The surface that the binder covers is mostly helical, with a hydrophobic patch beside a polar stretch rich in lysine, threonine and amide side chains. It belongs to a bacterial four helix bundle protein, and the binder is a nanobody (VHH). Every verdict on binding here comes from a prediction, and the structures too are computed rather than measured.

Target sequence: MKESLVYEKSFKFAMRIVNLYKYLCKQKNEYILSKQVLRSGTSIGANVKEALQSQSKKDFLSKINISLKEASEINYWLKLLVATNYIDNNISKDILNECNELNKILTSIVKTTKQNLNKVEN

Starting nanobody: QVQLQESGGGLVQPGGSLRLSCAASGFTSDDYEMSWVRQAPGEGREWVSSIFSRGGLIFYAKSVKGRFTIARDNVKNTLYLLMDSLKSDDTAVYYCAKFENTDDTYTDSWGQGTQVTVSS

A model of the two together, with the target as the first chain:
């Protein structure tokens, strides 16, 4: 049994976020926004993993929605760090692209799961 | 549009195995969820298992986890349900369903169902 693609992508993203956190702490002496980045950026994959343990489609949808919210939140934090000159666009470019890819995958899963719930629950 | 045809149902003893197939035809988006859904006499539809086209997610209802395996053959465009350790509670009509989302347009397609009967 292989790991899901979205879990693998979210774990890779979390690794990039941990490295960004270390950079902000070590090179920029930034400890407040970097903690928000770490929490939200690593929570995407954590909630995907939790969703895989769901025993109902409602619980699955709830966990995937949390992952989607965290993906939107980390997008905000990354743009804020660029706007305040803690990181430049070159540093954030690949991280933002990975975040957008996760957002697209998670949005797709949410939409089809909602459609399924409308047709199969009694 | 998408047409779904189930096969592989039948009568089996408790503890037995069956493999259900769902042949899909017609062109579809690459953004979908396929599911097995069953309905026992006098009961509502019970979701059994799903596989997503994106993200590779597979998951199972609690009642079948560890006993049933969902799989998809992308070349043959066929969905499978391998059912092991069958119980009388698994007796139902099993439907294959496909849920597609294309630019916020929702469609669902259903097969005719195949009967699975587990009795001693």
């Amino acid at each position: 049994m292989k790991e899901s693609l979205v879990y693998e992508k979210s774990f890779k993203f979390a690794m990039r976020i941990v490295n960004l956190y270390k950079y902000l702490c070590k090179q920029k002496n930034e400890y407040i926004l970097s903690k928000q980045v770490l929490r939200s950026g690593t929570s995407i994959g954590a909630n995907v993993k939790e969703a895989l343990q769901s025993q109902s489609k409602k619980d699955f949808l709830s966990k995937i929605n949390i992952s989607l919210k965290e993906a939107s939140e980390i997008n905000y934090w990354l743009k804020l760090l660029v706007a305040t000159n803690y990181i430049d666009n070159n540093i954030s470019k690949d991280i933002l692209n990975e975040c957008n890819e996760l957002n697209k995958i998670l949005t797709s899963i949410v939409k089809t799961t909602k459609q399924n719930l409308n047709k199969v629950e009694n | 549009q998408v047409q779904l045809q189930e096969s592989g149902g039948g009568l089996v003893q408790p503890g037995g195995s069956l493999r259900l197939s769902c042949a899909a035809s017609g062109f579809t988006s690459d953004d979908y969820e396929m599911s097995w859904v069953r309905q026992a006499p006098g009961e509502g539809r019970e979701w059994v298992s799903s596989i997503f086209s994106r993200g590779g997610l597979i998951f199972y209802a609690k009642s079948v986890k560890g006993r049933f395996t969902i799989a998809r053959d992308n070349v043959k465009n066929t969905l499978y349900l391998l059912m092991d350790s069958l119980k009388s509670d698994d007796t139902a009509v099993y439907y294959c369903a496909k849920f597609e989302n294309t630019d916020d347009t929702y469609t669902d397609s259903w097969g005719q169902g195949t009967q699975v009967t587990v009795s001693s």

Numbering runs sequentially along each chain and follows no antibody scheme. At the start, the binder's CDR2 covers target Val6, Leu52, Phe60 and Ile109, while CDR3 lies along target Lys111, Gln115 and Lys119. CDR1 adds polar contacts, and the framework rests against target Val120. Each design makes substitutions in the baseline, meaning the best nanobody so far.

Asn101Gly removes a CDR3 side chain that has no steady contact with the target. The mutation is predicted to spare affinity, and the baseline stays. Gly101 makes no steady contact either, although binder Arg54 now reaches target Ile105 and binder Phe59 reaches target Ser54 and Ser56. The asparagine probably contributes little in this setting.

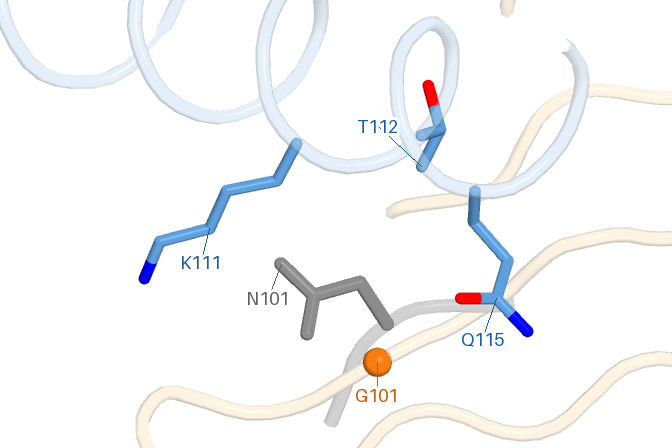
Asn101Gly near target Lys111, Thr112 and Gln115, with the old side chain gray, the new one orange and target residues blue. In every panel, a dashed line is a polar contact in that particular model; a bond that most other predictions lack is treated as absent in the text.

Glu33Leu/Phe52Trp/Gly55Leu/Asp108Arg alters all three CDRs. Binder Glu33 and Asp108 form salt bridges with target Lys57 and Lys119 respectively, Phe52 rests on target Phe60 and Ile109, and Gly55 hydrogen bonds, backbone to backbone, with target Leu5 and Val6. This form is predicted to perform worse than the baseline and is dropped. It has no reliable modelled placement. Losing both acidic partners of the lysines is a plausible cause, but no single substitution can be blamed.

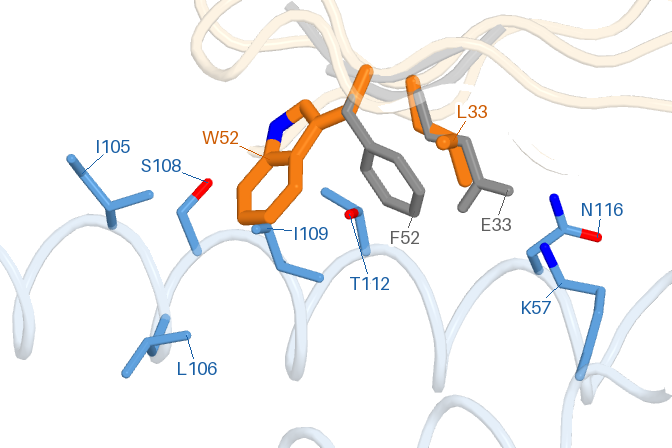
Phe52Trp and Glu33Leu laid onto the earlier design's pose, near target Lys57, Ile109, Thr112 and Asn116.

Phe99Ala trims a CDR3 ring that lies against target Gln115, Asn116 and Lys119. Once it is made, the binder is expected to bind more tightly, and this design becomes the baseline. Ala99 touches target Thr112 and Gln115, and binder Lys65 gains a hydrogen bond to target Gln53, but binder Glu33 and Ser35 lose theirs to target Asn116. These contacts do not readily explain the gain.

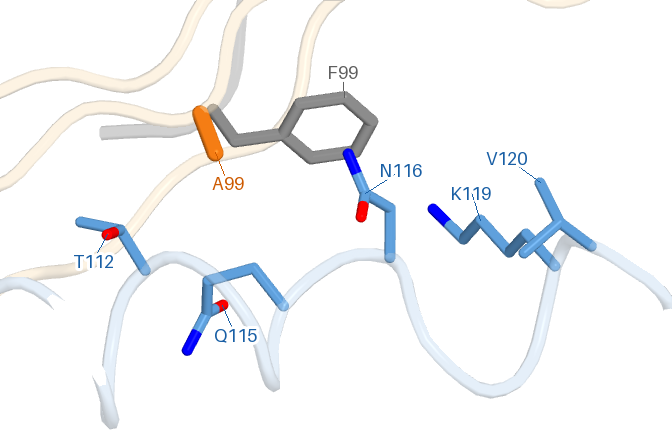
Phe99Ala beside target Thr112, Gln115, Asn116 and Lys119.

Gly56Pro changes a CDR2 residue that only grazes target Ser4. With it, the binder is predicted to bind far less avidly, so glycine stays. No dependable pose emerges. Proline restricts the backbone and may distort the turn that presents neighbouring Gly55 to the target.

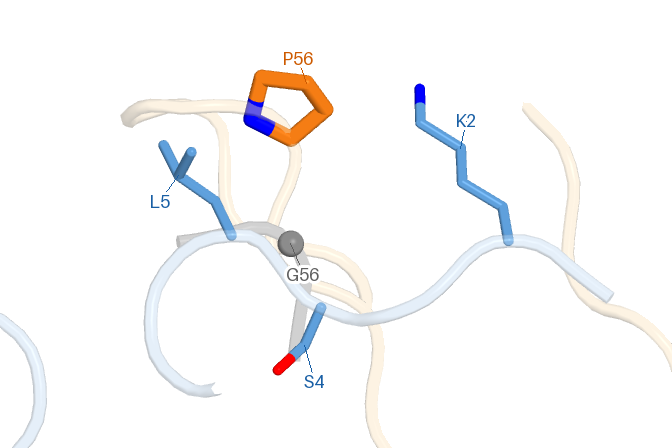
Gly56Pro near target Lys2, Ser4 and Leu5.

Phe52Tyr/Arg54Leu/Ala99Phe/Tyr106Gln restores the ring at position 99 alongside changes in CDR2 and CDR3. In the baseline, Phe52 contacts target Phe60 and Ile109, Arg54 brushes target Ile105 and Ile109, and Ala99 and Tyr106 both touch target Thr112 and Gln115, the tyrosine also reaching target Lys111. The combination boosts predicted affinity and is carried forward whole. Tyr52 keeps the ring's packing and adds a hydrogen bond to target Thr113, while Gln106 hydrogen bonds to target Gln115 and the backbone of target Lys111. Phe99 reaches target Asn116, Leu54 remains peripheral, and binder Glu33 gains hydrogen bonds to target Thr112 and Asn116. Better polar pairing along this helix probably helps, though the design does not separate the substitutions.

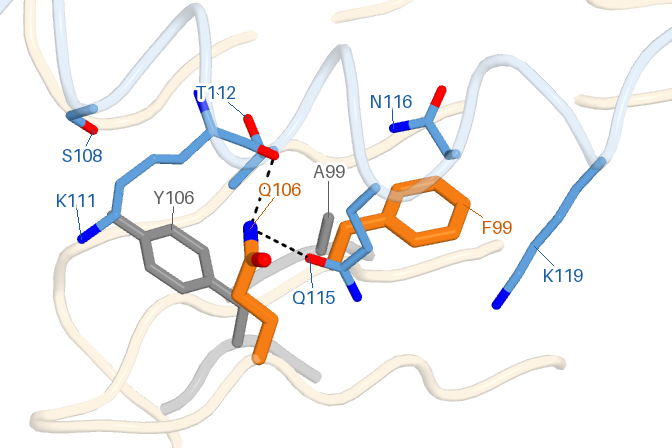
Tyr106Gln and Ala99Phe against target Lys111, Thr112, Gln115 and Asn116.

Met34Glu/Asn101Glu/Gln106Phe/Thr107Leu falls mostly in CDR3. Met34 in CDR1 has no steady target contact, Asn101 now hydrogen bonds to the backbone of target Ser108, Gln106 bonds to target Lys111 and Gln115, and Thr107 makes a backbone hydrogen bond to target Gln115. Against the target, this form is computed to do worse than the baseline and is set aside. Glu101 forms a salt bridge with target Lys111 and Phe106 still packs there, but Leu107 has no steady partner. The hydrogen bonds of the replaced residues disappear, as does the one from binder Asp31 to target Ser108, which may outweigh the new charge pair.

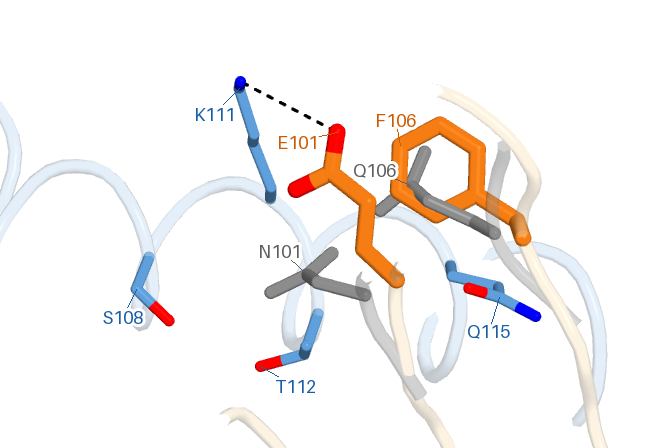
Gln106Phe and Asn101Glu beside target Ser108, Lys111, Thr112 and Gln115.

Phe59Val shrinks a CDR2 side chain that leans on target Lys57 and Phe60. With the valine in place, the modelled binder holds the target more tightly, and the substitution joins the baseline. Val59 keeps only the contact with target Phe60, while binder Ser50 and Ser35 regain hydrogen bonds to target Lys57 and Asn116 respectively. The smaller group may leave the lysine room to settle among its polar partners.

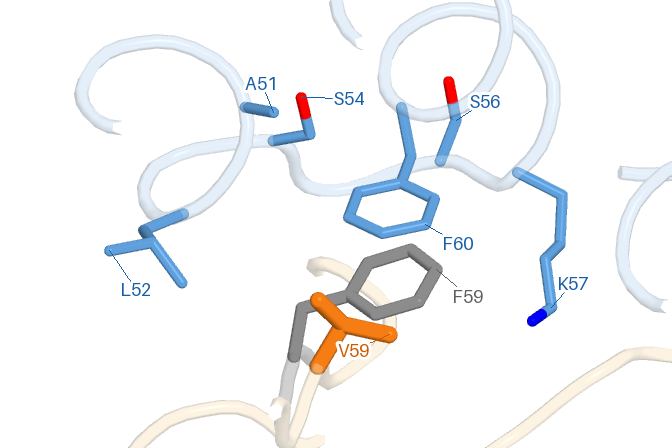
Phe59Val near target Leu52, Lys57 and Phe60.

Gln106Tyr returns the original residue to a position where glutamine currently lies against target Lys111. With this change, the binder is expected to bind less avidly, so glutamine is kept. Tyr106 touches target Lys111 and Thr112, but binder Glu33 loses its contacts with target Thr112 and the backbone of target Thr113. The larger ring seems to disturb the nearby polar network, which suggests that Gln106 contributes to the earlier combined gain.

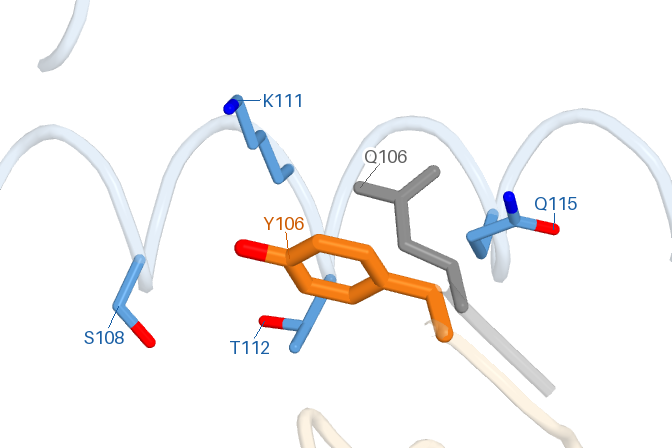
Gln106Tyr beside target Ser108, Lys111, Thr112 and Gln115.

Met34Glu, now on its own, puts a charge at a CDR1 position with no steady target contact. The mutation leaves predicted affinity about where it is and is not carried forward. Glu34 also finds no partner, though binder Phe99 picks up target Lys119. This position usually points into the nanobody core, so a charge could harm folding even if the interface is indifferent.

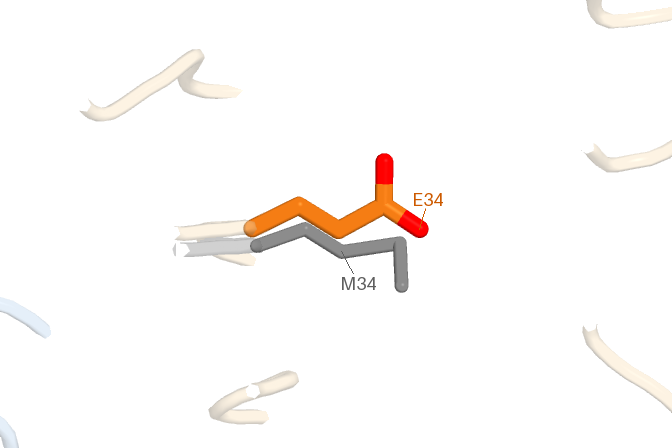
Met34Glu, with no target residue close enough to be drawn.

Glu33Leu replaces the CDR1 acid that forms a salt bridge with target Lys57 and hydrogen bonds to target Thr112, Asn116 and the Thr113 backbone. This form is predicted to perform far worse than the baseline and is discarded. The binder takes a different pose, with Leu33 against target Tyr76 and Trp77. Leucine can supply none of the carboxylate's polar interactions, and the move suggests that they anchor the original pose.

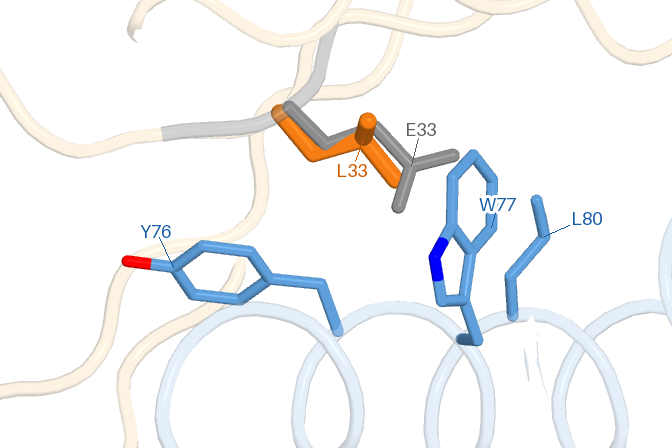
Glu33Leu with the old binder laid onto the new pose, near target Tyr76, Trp77 and Leu80.

Val59Phe/Asn101Glu/Gln106Tyr/Thr107Leu enlarges residues in CDR2 and CDR3. Val59 touches target Phe60, Asn101 bonds to the backbone of target Ser108, Asn101 and Gln106 both lie against target Lys111, and Thr107 skims target Gln115. Once these substitutions are in, the binder is expected to bind far more loosely, and the baseline stands. No trustworthy pose is available to inspect. The design undoes the favored Val59 and Gln106 together, which probably accounts for part of the loss.

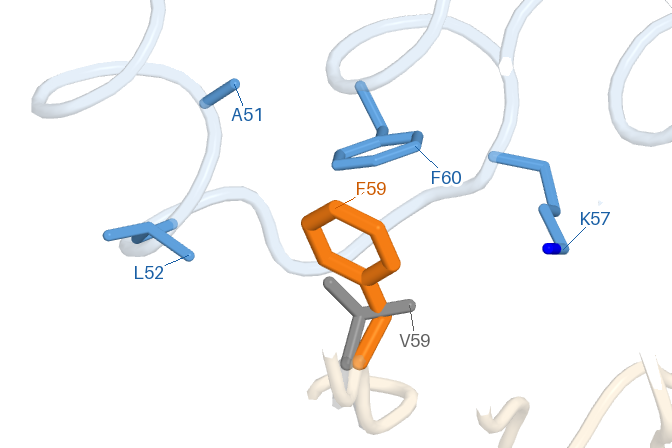
Val59Phe laid onto the earlier design's pose, near target Ala51, Leu52, Lys57 and Phe60.

Leu57Val shortens a CDR2 side chain that sits among target Val6, Leu52, Phe60 and Ile109. With it, the binder is predicted to bind more avidly, and this design becomes the baseline. Val57 keeps target Leu52 and Phe60 and gives up the others. The contacts alone do not explain the improvement, though a compact, beta-branched residue may fit the patch with less strain.

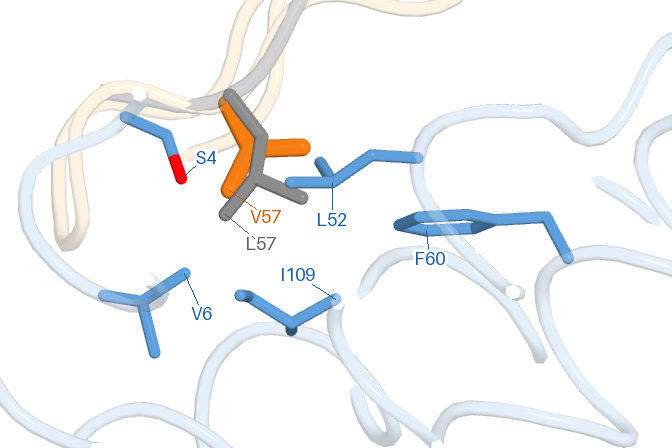
Leu57Val among target Val6, Leu52, Phe60 and Ile109.

Ser35Lys/Phe99Leu/Asn101Phe/Thr107Ser changes residues facing the polar helix. Ser35 hydrogen bonds to target Asn116, Phe99 spans target Thr112, Gln115, Asn116 and Lys119, Asn101 contacts target Ser108 and Lys111, and the Thr107 backbone bonds to target Gln115. The combination severely compromises predicted affinity and is dropped. The binder cannot be placed with confidence. Lysine and phenylalanine may be too large for sites held by small polar residues, but their effects are not isolated.

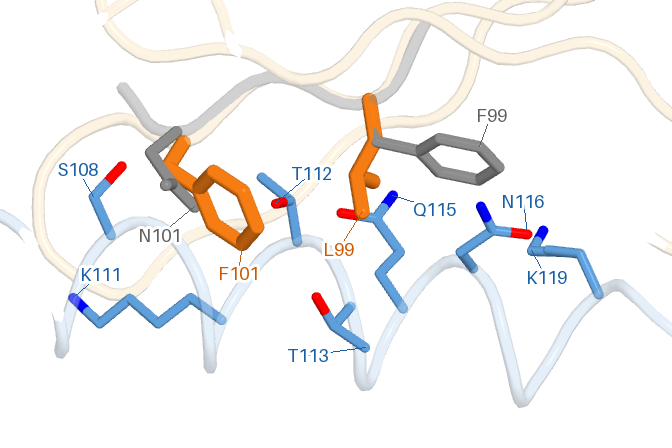
Phe99Leu and Asn101Phe laid onto the earlier design's pose, near target Ser108, Lys111, Gln115 and Asn116.

Gly56Pro is tried again on the present baseline, where the glycine lightly touches target Ser4 and Leu5. The proline form is computed to perform worse, and the baseline is unchanged. This time a pose is obtained, in which Pro56 makes the same faint contacts and binder Ser50 loses its hydrogen bond to target Lys57. Backbone strain passed along CDR2 would fit both proline results.

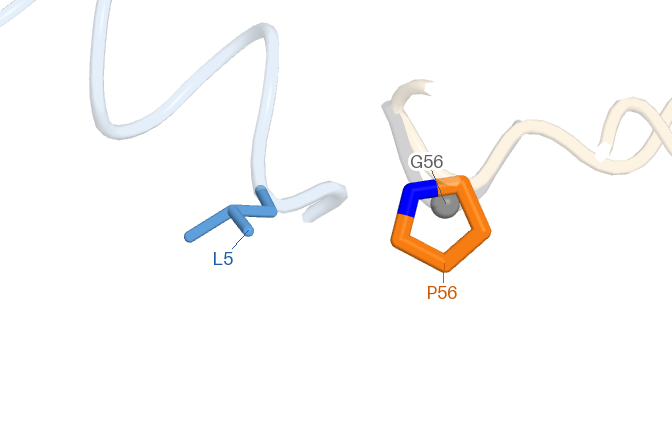
Gly56Pro next to target Leu5.

Gly56Arg puts a long, positive side chain at the same spot bordering target Ser4 and Leu5. Once it is introduced, the binder is expected to bind much as before, so the baseline keeps glycine. Arg56 lies on target Leu5 and forms a salt bridge with target Glu8, but it also approaches the like charge of target Lys2. Attraction and repulsion may cancel. The position evidently has room, which points to backbone geometry as proline's difficulty.

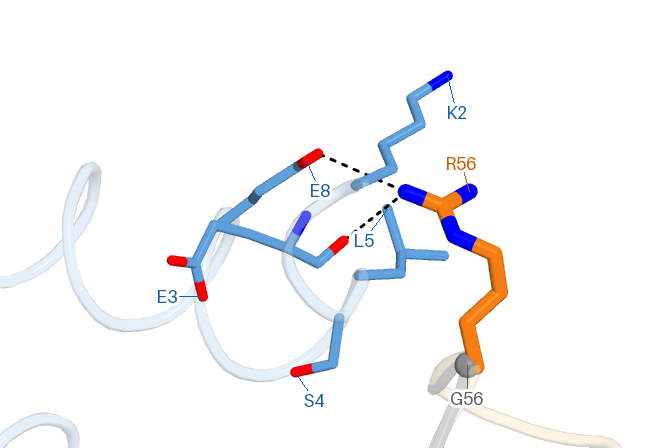
Gly56Arg near target Lys2, Leu5 and Glu8.

Val57Tyr places an aromatic ring where valine touches target Leu52 and Phe60. With the tyrosine, the binder is predicted to bind far less avidly, and valine stays. Tyr57 additionally reaches target Val6, Val48, Ile64 and Ile109 and hydrogen bonds to the backbone of target Val48. Elsewhere, binder Gln106 loses target Lys111 and binder Lys65 loses target Gln55. The ring may wedge into the patch at the expense of the wider fit, so richer local contacts need not mean a better interface.

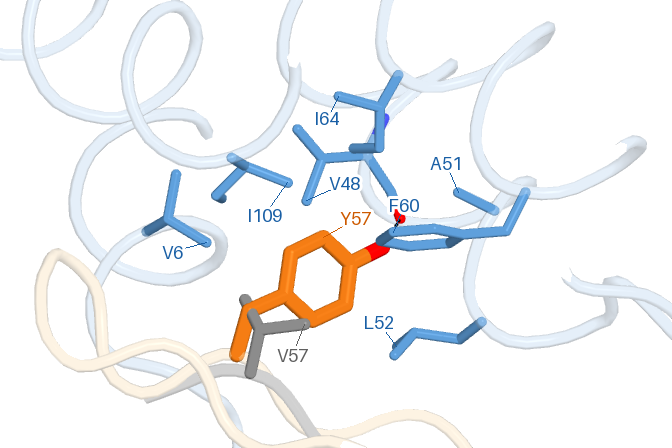
Val57Tyr among target Val6, Val48, Leu52, Phe60, Ile64 and Ile109.

Asp31Leu replaces a CDR1 acid that hydrogen bonds to target Ser108. The mutation is predicted to compromise affinity and is not kept. Leu31 only grazes that serine, binder Asn101 and Gln106 lose their bonds to the target backbone, and binder Phe99 leaves target Thr112. Despite new contacts with target Gln115 and Val120, the aspartate seems to be needed to keep this edge of the interface aligned.

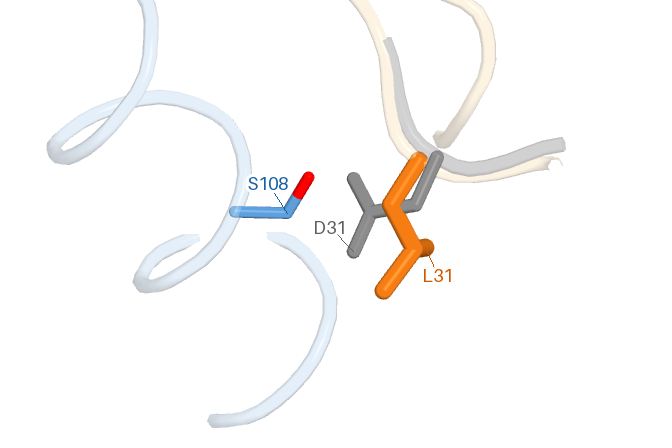
Asp31Leu beside target Ser108.

The best design overall carries Phe52Tyr/Arg54Leu/Leu57Val/Phe59Val/Tyr106Gln, with position 99 back at its original phenylalanine. It is predicted to bind far better than the starting nanobody, and its interface is modelled with confidence.

Final nanobody: QVQLQESGGGLVQPGGSLRLSCAASGFTSDDYEMSWVRQAPGEGREWVSSIYSLGGVIVYAKSVKGRFTIARDNVKNTLYLLMDSLKSDDTAVYYCAKFENTDDTQTDSWGQGTQVTVSS

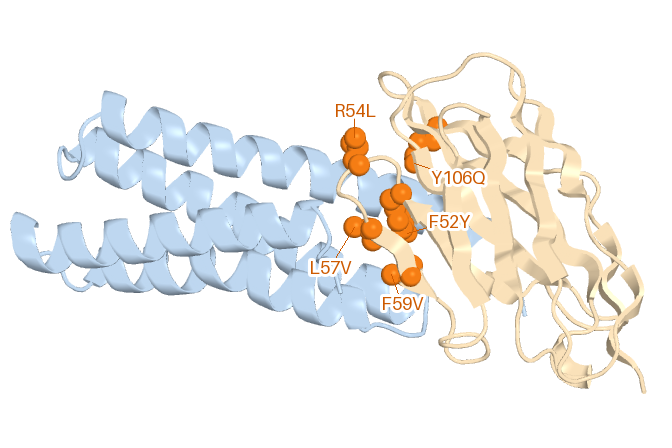
The whole final complex, with the target pale blue, the binder pale orange and the side chains that differ from the start as orange spheres.

The predictions favor a binder that meets this target's polar helix with polar side chains. The clearest case is the acid at binder position 33, which ties target Lys57 to target Thr112, Thr113 and Asn116, with binder Ser35 and Ser50 alongside. Binder Asp31 is preferred to leucine opposite target Ser108, and Gln106 to tyrosine opposite target Lys111. Binder Asn101 and Asp108 add polar contacts whose separate value is not established. Position 99 is also unsettled, since alanine helps on its own and phenylalanine returns within a favorable combination.

On the hydrophobic patch around target Phe60, the predictions favor compact valines at binder positions 57 and 59, next to the Tyr52 ring and the backbone hydrogen bonds of Gly55. They argue against aromatic bulk at positions 57, 59 and 106, proline at 56, and trading the acid at 31 or 33 for a hydrophobic residue such as leucine.